Student: The target is an FMN-binding domain-containing protein from Gammaproteobacteria, with this sequence: MRLIIARGPWVRYWMQGDTTAWVLDEIGKEQPITMALAIGASGVKSIQVLEYRESRGGEIQYPFFTQQFDHAVLEQSNNKLKLDRNIDGITGATLSVRAMTKVAKVALYLHSKVMEAKLGNLARQS

The starting minibinder is: MKLSDEEIREVIYKLFPGISGPIVEVEFTEEQQKKYLELKLAITKGMEENGDDSFEVEKPTELDYEPLQ

In silico complex, binder last:
Amino acid sequence: MRLIIARGPWVRYWMQGDTTAWVLDEIGKEQPITMALAIGASGVKSIQVLEYRESRGGEIQYPFFTQQFDHAVLEQSNNKLKLDRNIDGITGATLSVRAMTKVAKVALYLHSKVMEAKLGNLARQS
Amino acid sequence: MKLSDEEIREVIYKLFPGISGPIVEVEFTEEQQKKYLELKLAITKGMEENGDDSFEVEKPTELDYEPLQ
């Protein structure tokens, strides 16, 4: 049943204190890449690939690449956000590099909104 | 996604320290899911411009990501 997009699996996240964790999918070349991320007060704590479904581009799974995201944060100027760094690509893995970079931006943004909502709720309870 | 809920939770548990309190699992509401999809489109649009690593948000105010009650 393909159906009602509003009834599909929606994003889930987990939270403990100031840390959130996310499982997100993003299309690489033709297939989704499933990634898990932990985000804390100082930015990305970890990023790992849970499932990679293509024969090429899997180099994003190795620490030499994923460590570029360690402590990454979003920087804001007016209504625009960006990562605080450039991510060096991998020859032959351009699409999977872009997919992981996109997921990092998504998780960082969503984390910031979860934390803002958490603080707003505490203030109202008082 | 082919991982089971149990396999996903096993990965997630390893990401949190065991002494920092309870781990709360939250699912997005329909409205949050819609905003998440809009966010993905905005980020994709920014990245398609090559060398542009920024994306635009509605306002630098807030999205409603509250835990379900």

Tutor: Every structure and binding effect we discuss is inferred by computation, not observed.

Student: The first variant changes the binder's second helix: L to I at position 39 and M to F at position 47. L39 touches target V106, Y109 and L110, while M47 touches R98, T101 and K102. Would ordering it give me a better binder?

Tutor: No, a worse one is predicted, so the start remains the incumbent. I39 keeps only Y109, and F47 only R98. These stiffer side chains may follow the target helix less closely, though either could be responsible.

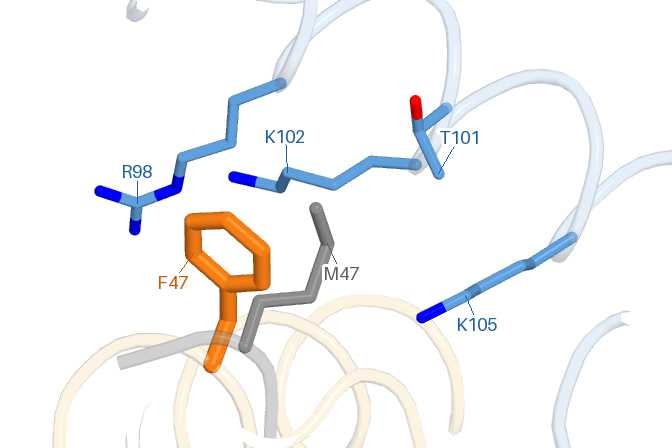
M to F at position 47 near target R98, T101, K102 and K105, with the old side chain gray, the new one orange and target residues blue. Each close-up shows one of several predicted models, with close polar atoms joined by dashes; some don't hold up in repeat predictions, and the text doesn't count them.

Student: Would T to V at position 61 outcompete the incumbent? This loop threonine has no lasting contact with the target.

Tutor: Yes, the predictions suggest so, and it becomes the incumbent. V61 nestles against target Y109 and L110 and makes a backbone hydrogen bond to Y109. Binder L63 gains target V114, although binder V57 loses its backbone bond to N79. Replacing a hydroxyl with a methyl probably lets the loop settle onto this hydrophobic patch.

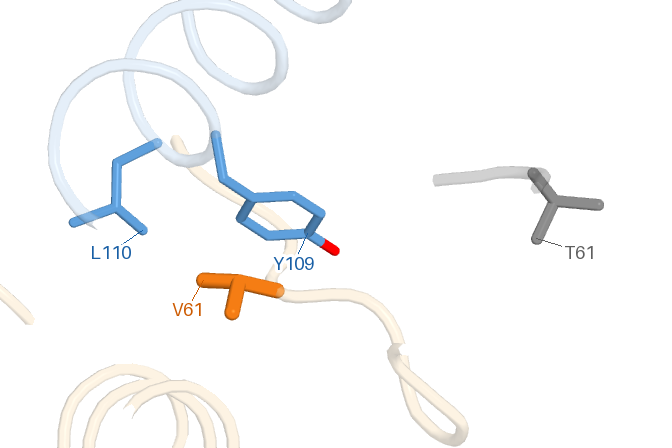
T to V at position 61 beside target Y109 and L110, with the old binder laid onto the new pose.

Student: Take E to S at position 25 with I to E at position 43. E25, in the binder's strand, forms a salt bridge with target R12 and both touches and hydrogen-bonds to W14. I43, in the second helix, lies against target K102, K105 and V106. Would this variant be preferred?

Tutor: No, the incumbent is predicted to bind far better. The variant has no reliable pose, so its contacts cannot be read. Putting a charge against V106 could be costly despite the nearby lysines, but neither change is isolated.

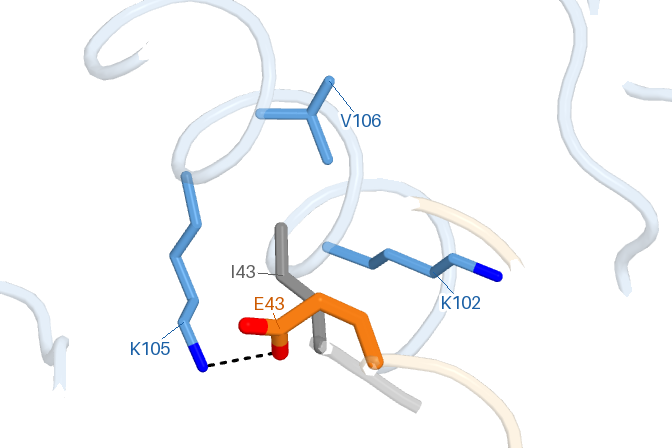
I to E at position 43, with target K102, K105 and V106.

Student: Would ordering V to K at position 24 with L to I at position 63 give me a better binder? V24 touches target M15 and pairs with its backbone; L63, in a loop, touches target L110, K113 and V114.

Tutor: No, an equivalent one is expected, and the incumbent stays. K24 loses the packing but keeps the backbone bond, while I63 trades L110 for A117. Preserving the strand pairing and a hydrophobic residue at 63 may be enough.

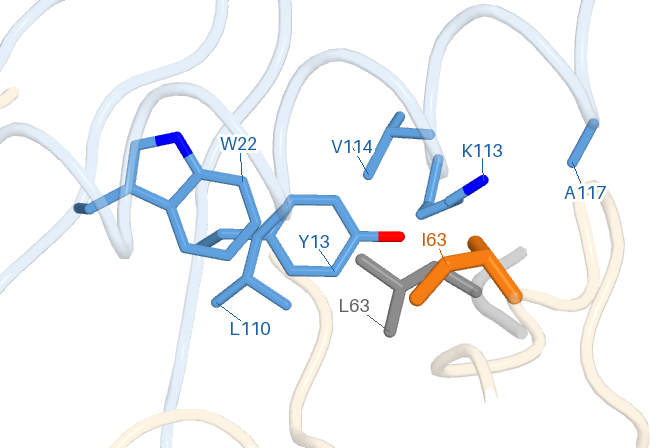
L to I at position 63 among target Y13, W22, L110, K113, V114 and A117.

Student: Would K to H at position 40 outcompete the incumbent? From the second helix, K40 forms a salt bridge with target E26 and a hydrogen bond to the backbone of target D25.

Tutor: No, it is predicted to lose. H40 touches target I4, E26 and K102 and hydrogen-bonds to E26, but both original interactions disappear. Shorter and mostly neutral, histidine probably suits this acidic spot less well.

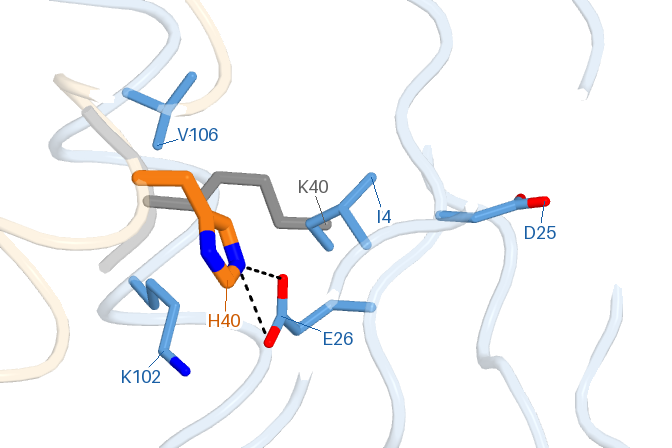
K to H at position 40, with target I4, D25, E26, K102 and V106.

Student: Would E to D at position 25 be preferred? That is the glutamate engaging target R12 and W14.

Tutor: No, the incumbent binds better in the predictions. D25 keeps the same interactions, while binder D5 loses its salt bridge to R12 and binder R9 is no longer near that like charge. The contacts don't clearly explain the decline, though aspartate's poor fit to strands may contribute.

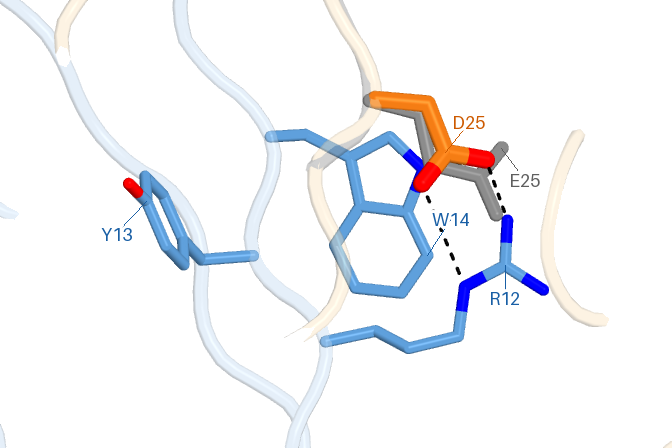
E to D at position 25 beside target R12, Y13 and W14.

Student: And E to A at position 25, replacing that same partner of R12 and W14? Would ordering it give me a better binder?

Tutor: No, the prediction is an equivalent binder, so E25 stays. A25 only grazes target I4, Y13 and W14. Binder E27 picks up a salt bridge with R12, perhaps compensating. The bridge from binder D5 vanishes here too, so its loss alone is unlikely to explain the aspartate result.

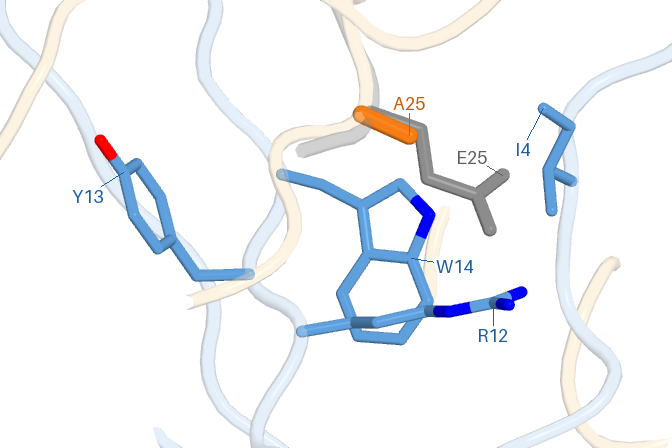
E to A at position 25, with target I4, R12, Y13 and W14.

Student: Would E to D at position 48 outcompete the incumbent? E48, in the second helix, rests against target R98 and forms a salt bridge with it.

Tutor: Yes, it is expected to, and D48 is carried forward. The salt bridge survives without the packing. A shorter side chain may give up less freedom in pairing with R98, but the contacts alone don't account for the gain.

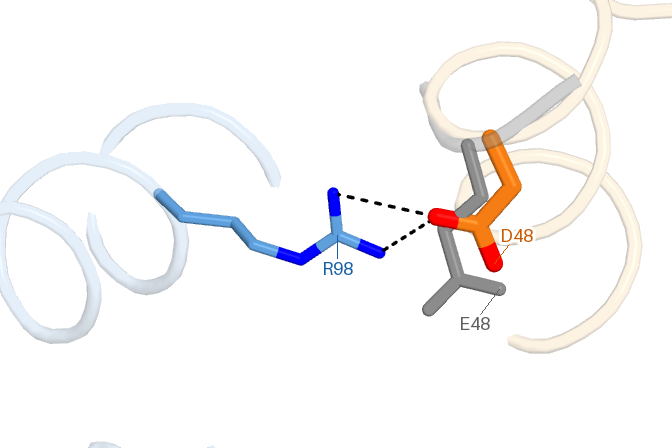
E to D at position 48 beside target R98.

Student: Consider D to P at position 5 with K to Q at position 35. D5, early in the first helix, has a salt bridge to target R12; K35, in the second, makes no regular target contact. Would this variant be preferred?

Tutor: Yes, it is predicted to bind better, and both changes join the incumbent. Neither new residue stays in touch with the target, so contacts offer no explanation. Proline often suits the start of a helix and might steady the binder, but Q35 could equally deserve the credit.

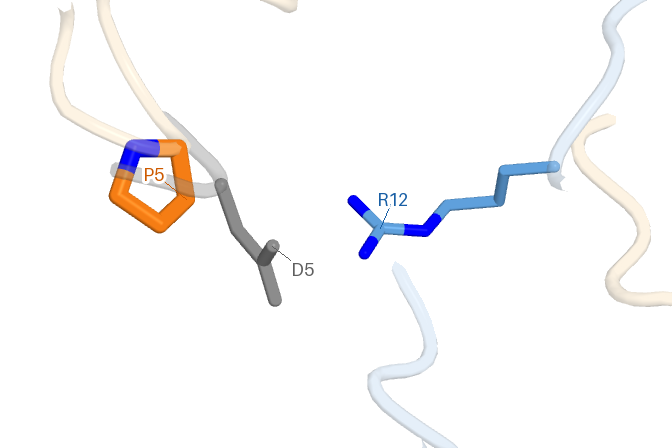
D to P at position 5, with target R12.

Student: Would ordering I to E at position 19 with V to A at position 24 give me a better binder? I19 is a loop residue without a consistent target partner, and V24 pairs with and touches target M15.

Tutor: No, a worse binder is expected. E19 finds no partner either, and A24 keeps both interactions with M15, while binder Y65 loses its hydrogen bond to the backbone of target G17. Alanine may support the strand less well, or glutamate may disturb the loop.

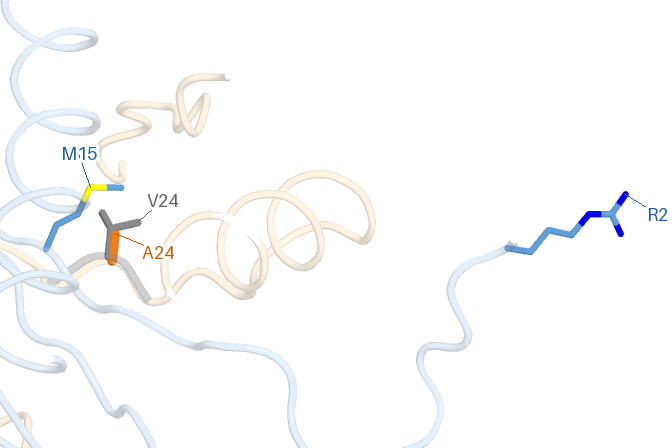
V to A at position 24, with target R2 and M15.

Student: Would R to M at position 9 with I to L at position 43 outcompete the incumbent? R9, in the first helix, brushes target W14, and I43 meets target K102, K105 and V106.

Tutor: No, it is predicted to lose by a wide margin. M9 leans on W14, but L43 loses V106, and binder I8, I12 and V24 each shed a hydrophobic contact. Both variants replacing I43 fare very poorly, suggesting that its shape matters, although each carries a second change.

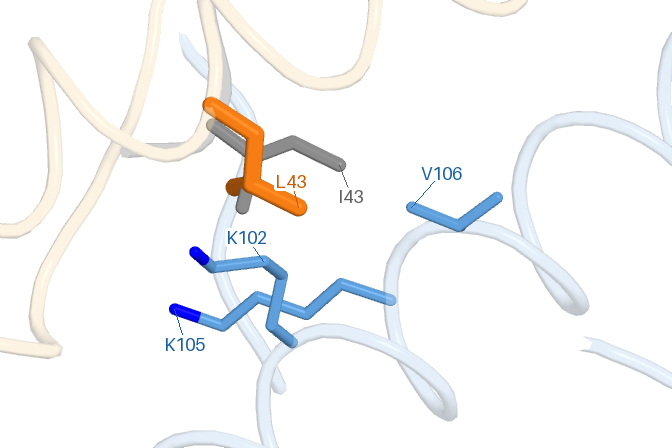
I to L at position 43 beside target K102, K105 and V106.

Student: Would F to L at position 16 be preferred? This loop phenylalanine covers target W14, M15, Q16, T19, T20 and A21.

Tutor: No, the modelled incumbent binds better. L16 misses M15 and T20, and neighboring contacts reshuffle. A broad aromatic ring probably covers this face of the target's sheet more fully.

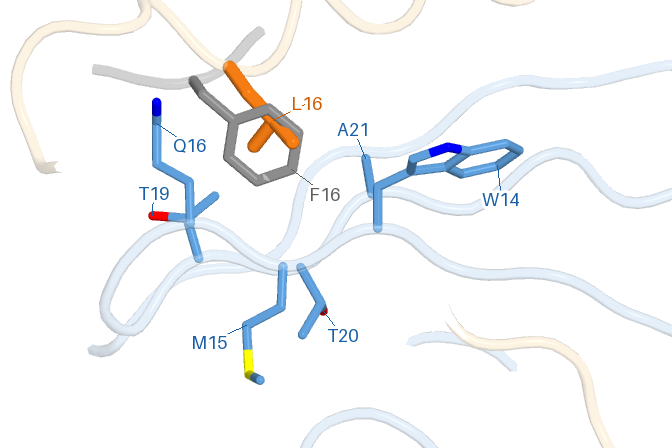
F to L at position 16 over target W14, M15, Q16, T19, T20 and A21.

Student: Would ordering K to I at position 59 give me a better binder? K59 sits in a loop with no persistent target contact.

Tutor: No, a far worse one is predicted. I59 only skims target Y109, while binder V61 loses its backbone bond to Y109 and its contact with L110. Isoleucine may reshape the loop and unseat that valine.

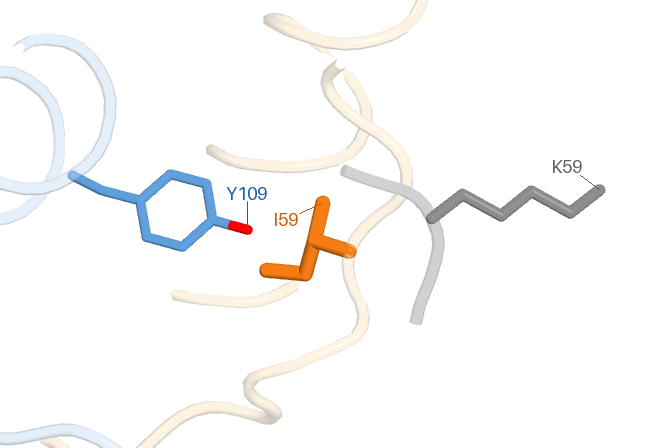
K to I at position 59 near target Y109.

Student: Would L to P at position 63 outcompete the incumbent? L63 now lies among target W22, L110, K113 and V114.

Tutor: No, it is expected to lose heavily. P63 keeps no dependable hold on the target. The variant with isoleucine here breaks even, so the site probably needs a sizeable hydrophobic side chain, whereas proline offers little reach and constrains the backbone.

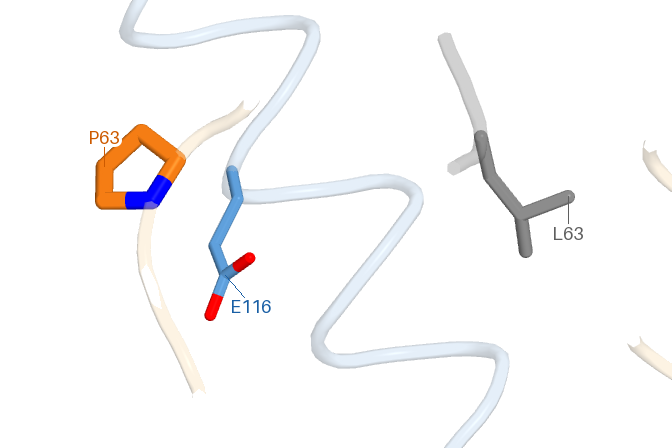
L to P at position 63, with target E116 and the old binder laid onto the new pose.

Student: Would A to S at position 42 be preferred? A42, in the second helix, has no regular partner on the target.

Tutor: No, the predictions favor the incumbent. S42 has no partner either. Binder E27 loses target W10, and binder Y65 loses its bond to G17 while gaining N121. The effect looks indirect, perhaps because serine stabilizes a helix less well.

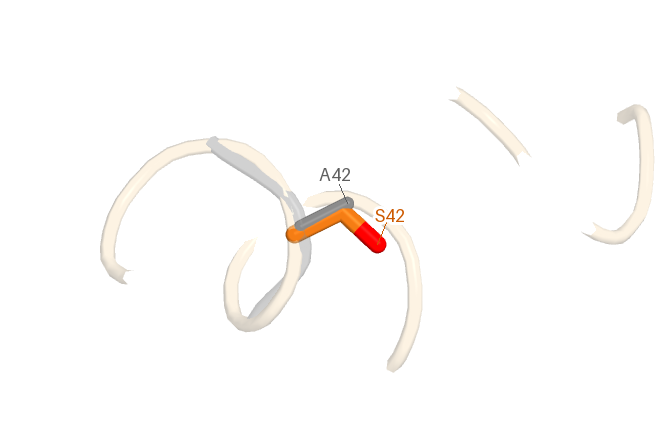
A to S at position 42, with no target residue close enough to be drawn.

Student: Would ordering V to R at position 11 give me a better binder? V11, in the first helix, lightly touches target Q48 and L50.

Tutor: No, an equivalent binder is predicted, so the incumbent stands. R11 merely grazes target Q48, V49 and L50. This position probably lies too near the edge of the interface to matter much.

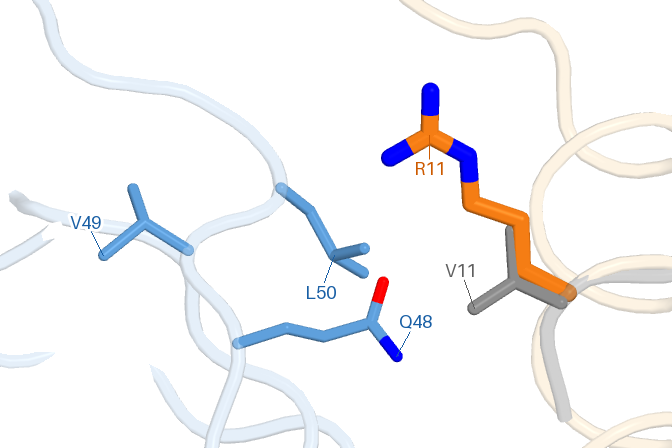
V to R at position 11 near target Q48, V49 and L50.

Student: Which design is best overall?

Tutor: The one carrying T to V at position 61, E to D at position 48, D to P at position 5 and K to Q at position 35. It has a confidently modelled interface and is predicted to bind far better than the start. Its sequence is: MKLSPEEIREVIYKLFPGISGPIVEVEFTEEQQKQYLELKLAITKGMDENGDDSFEVEKPVELDYEPLQ

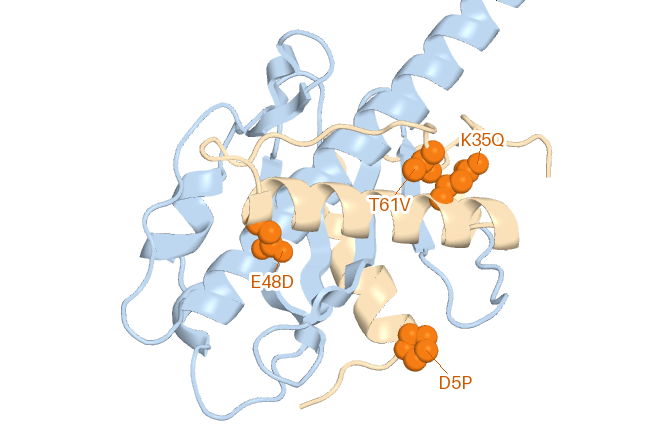
The whole final complex, with the target pale blue, the binder pale orange and side chains that differ from the start as orange spheres.

Student: What does this target want from a binder?

Tutor: The predictions favor backbone pairing from binder V24, V26 and F28 to target M15, Y13 and V11, with aromatic F16 and hydrophobic I12 covering the sheet around W14. Along the target helix, they favor hydrophobic L39, I43 and M47, valine at 61 against Y109 and L110, and leucine or perhaps isoleucine at 63. Binder Y36, F55 and Y65 add aromatic contacts, though no variant tests them. For charge pairing, they favor lysine at 40 for target E26 and aspartate at 48 for target R98, while salt bridges from positions 5 and 25 to target R12 look dispensable.

They disfavor leucine at 16, aspartate at 25, histidine at 40, serine at 42 and especially isoleucine at 59 or proline at 63. Replacing I43 also looks risky, though that evidence comes only from paired changes.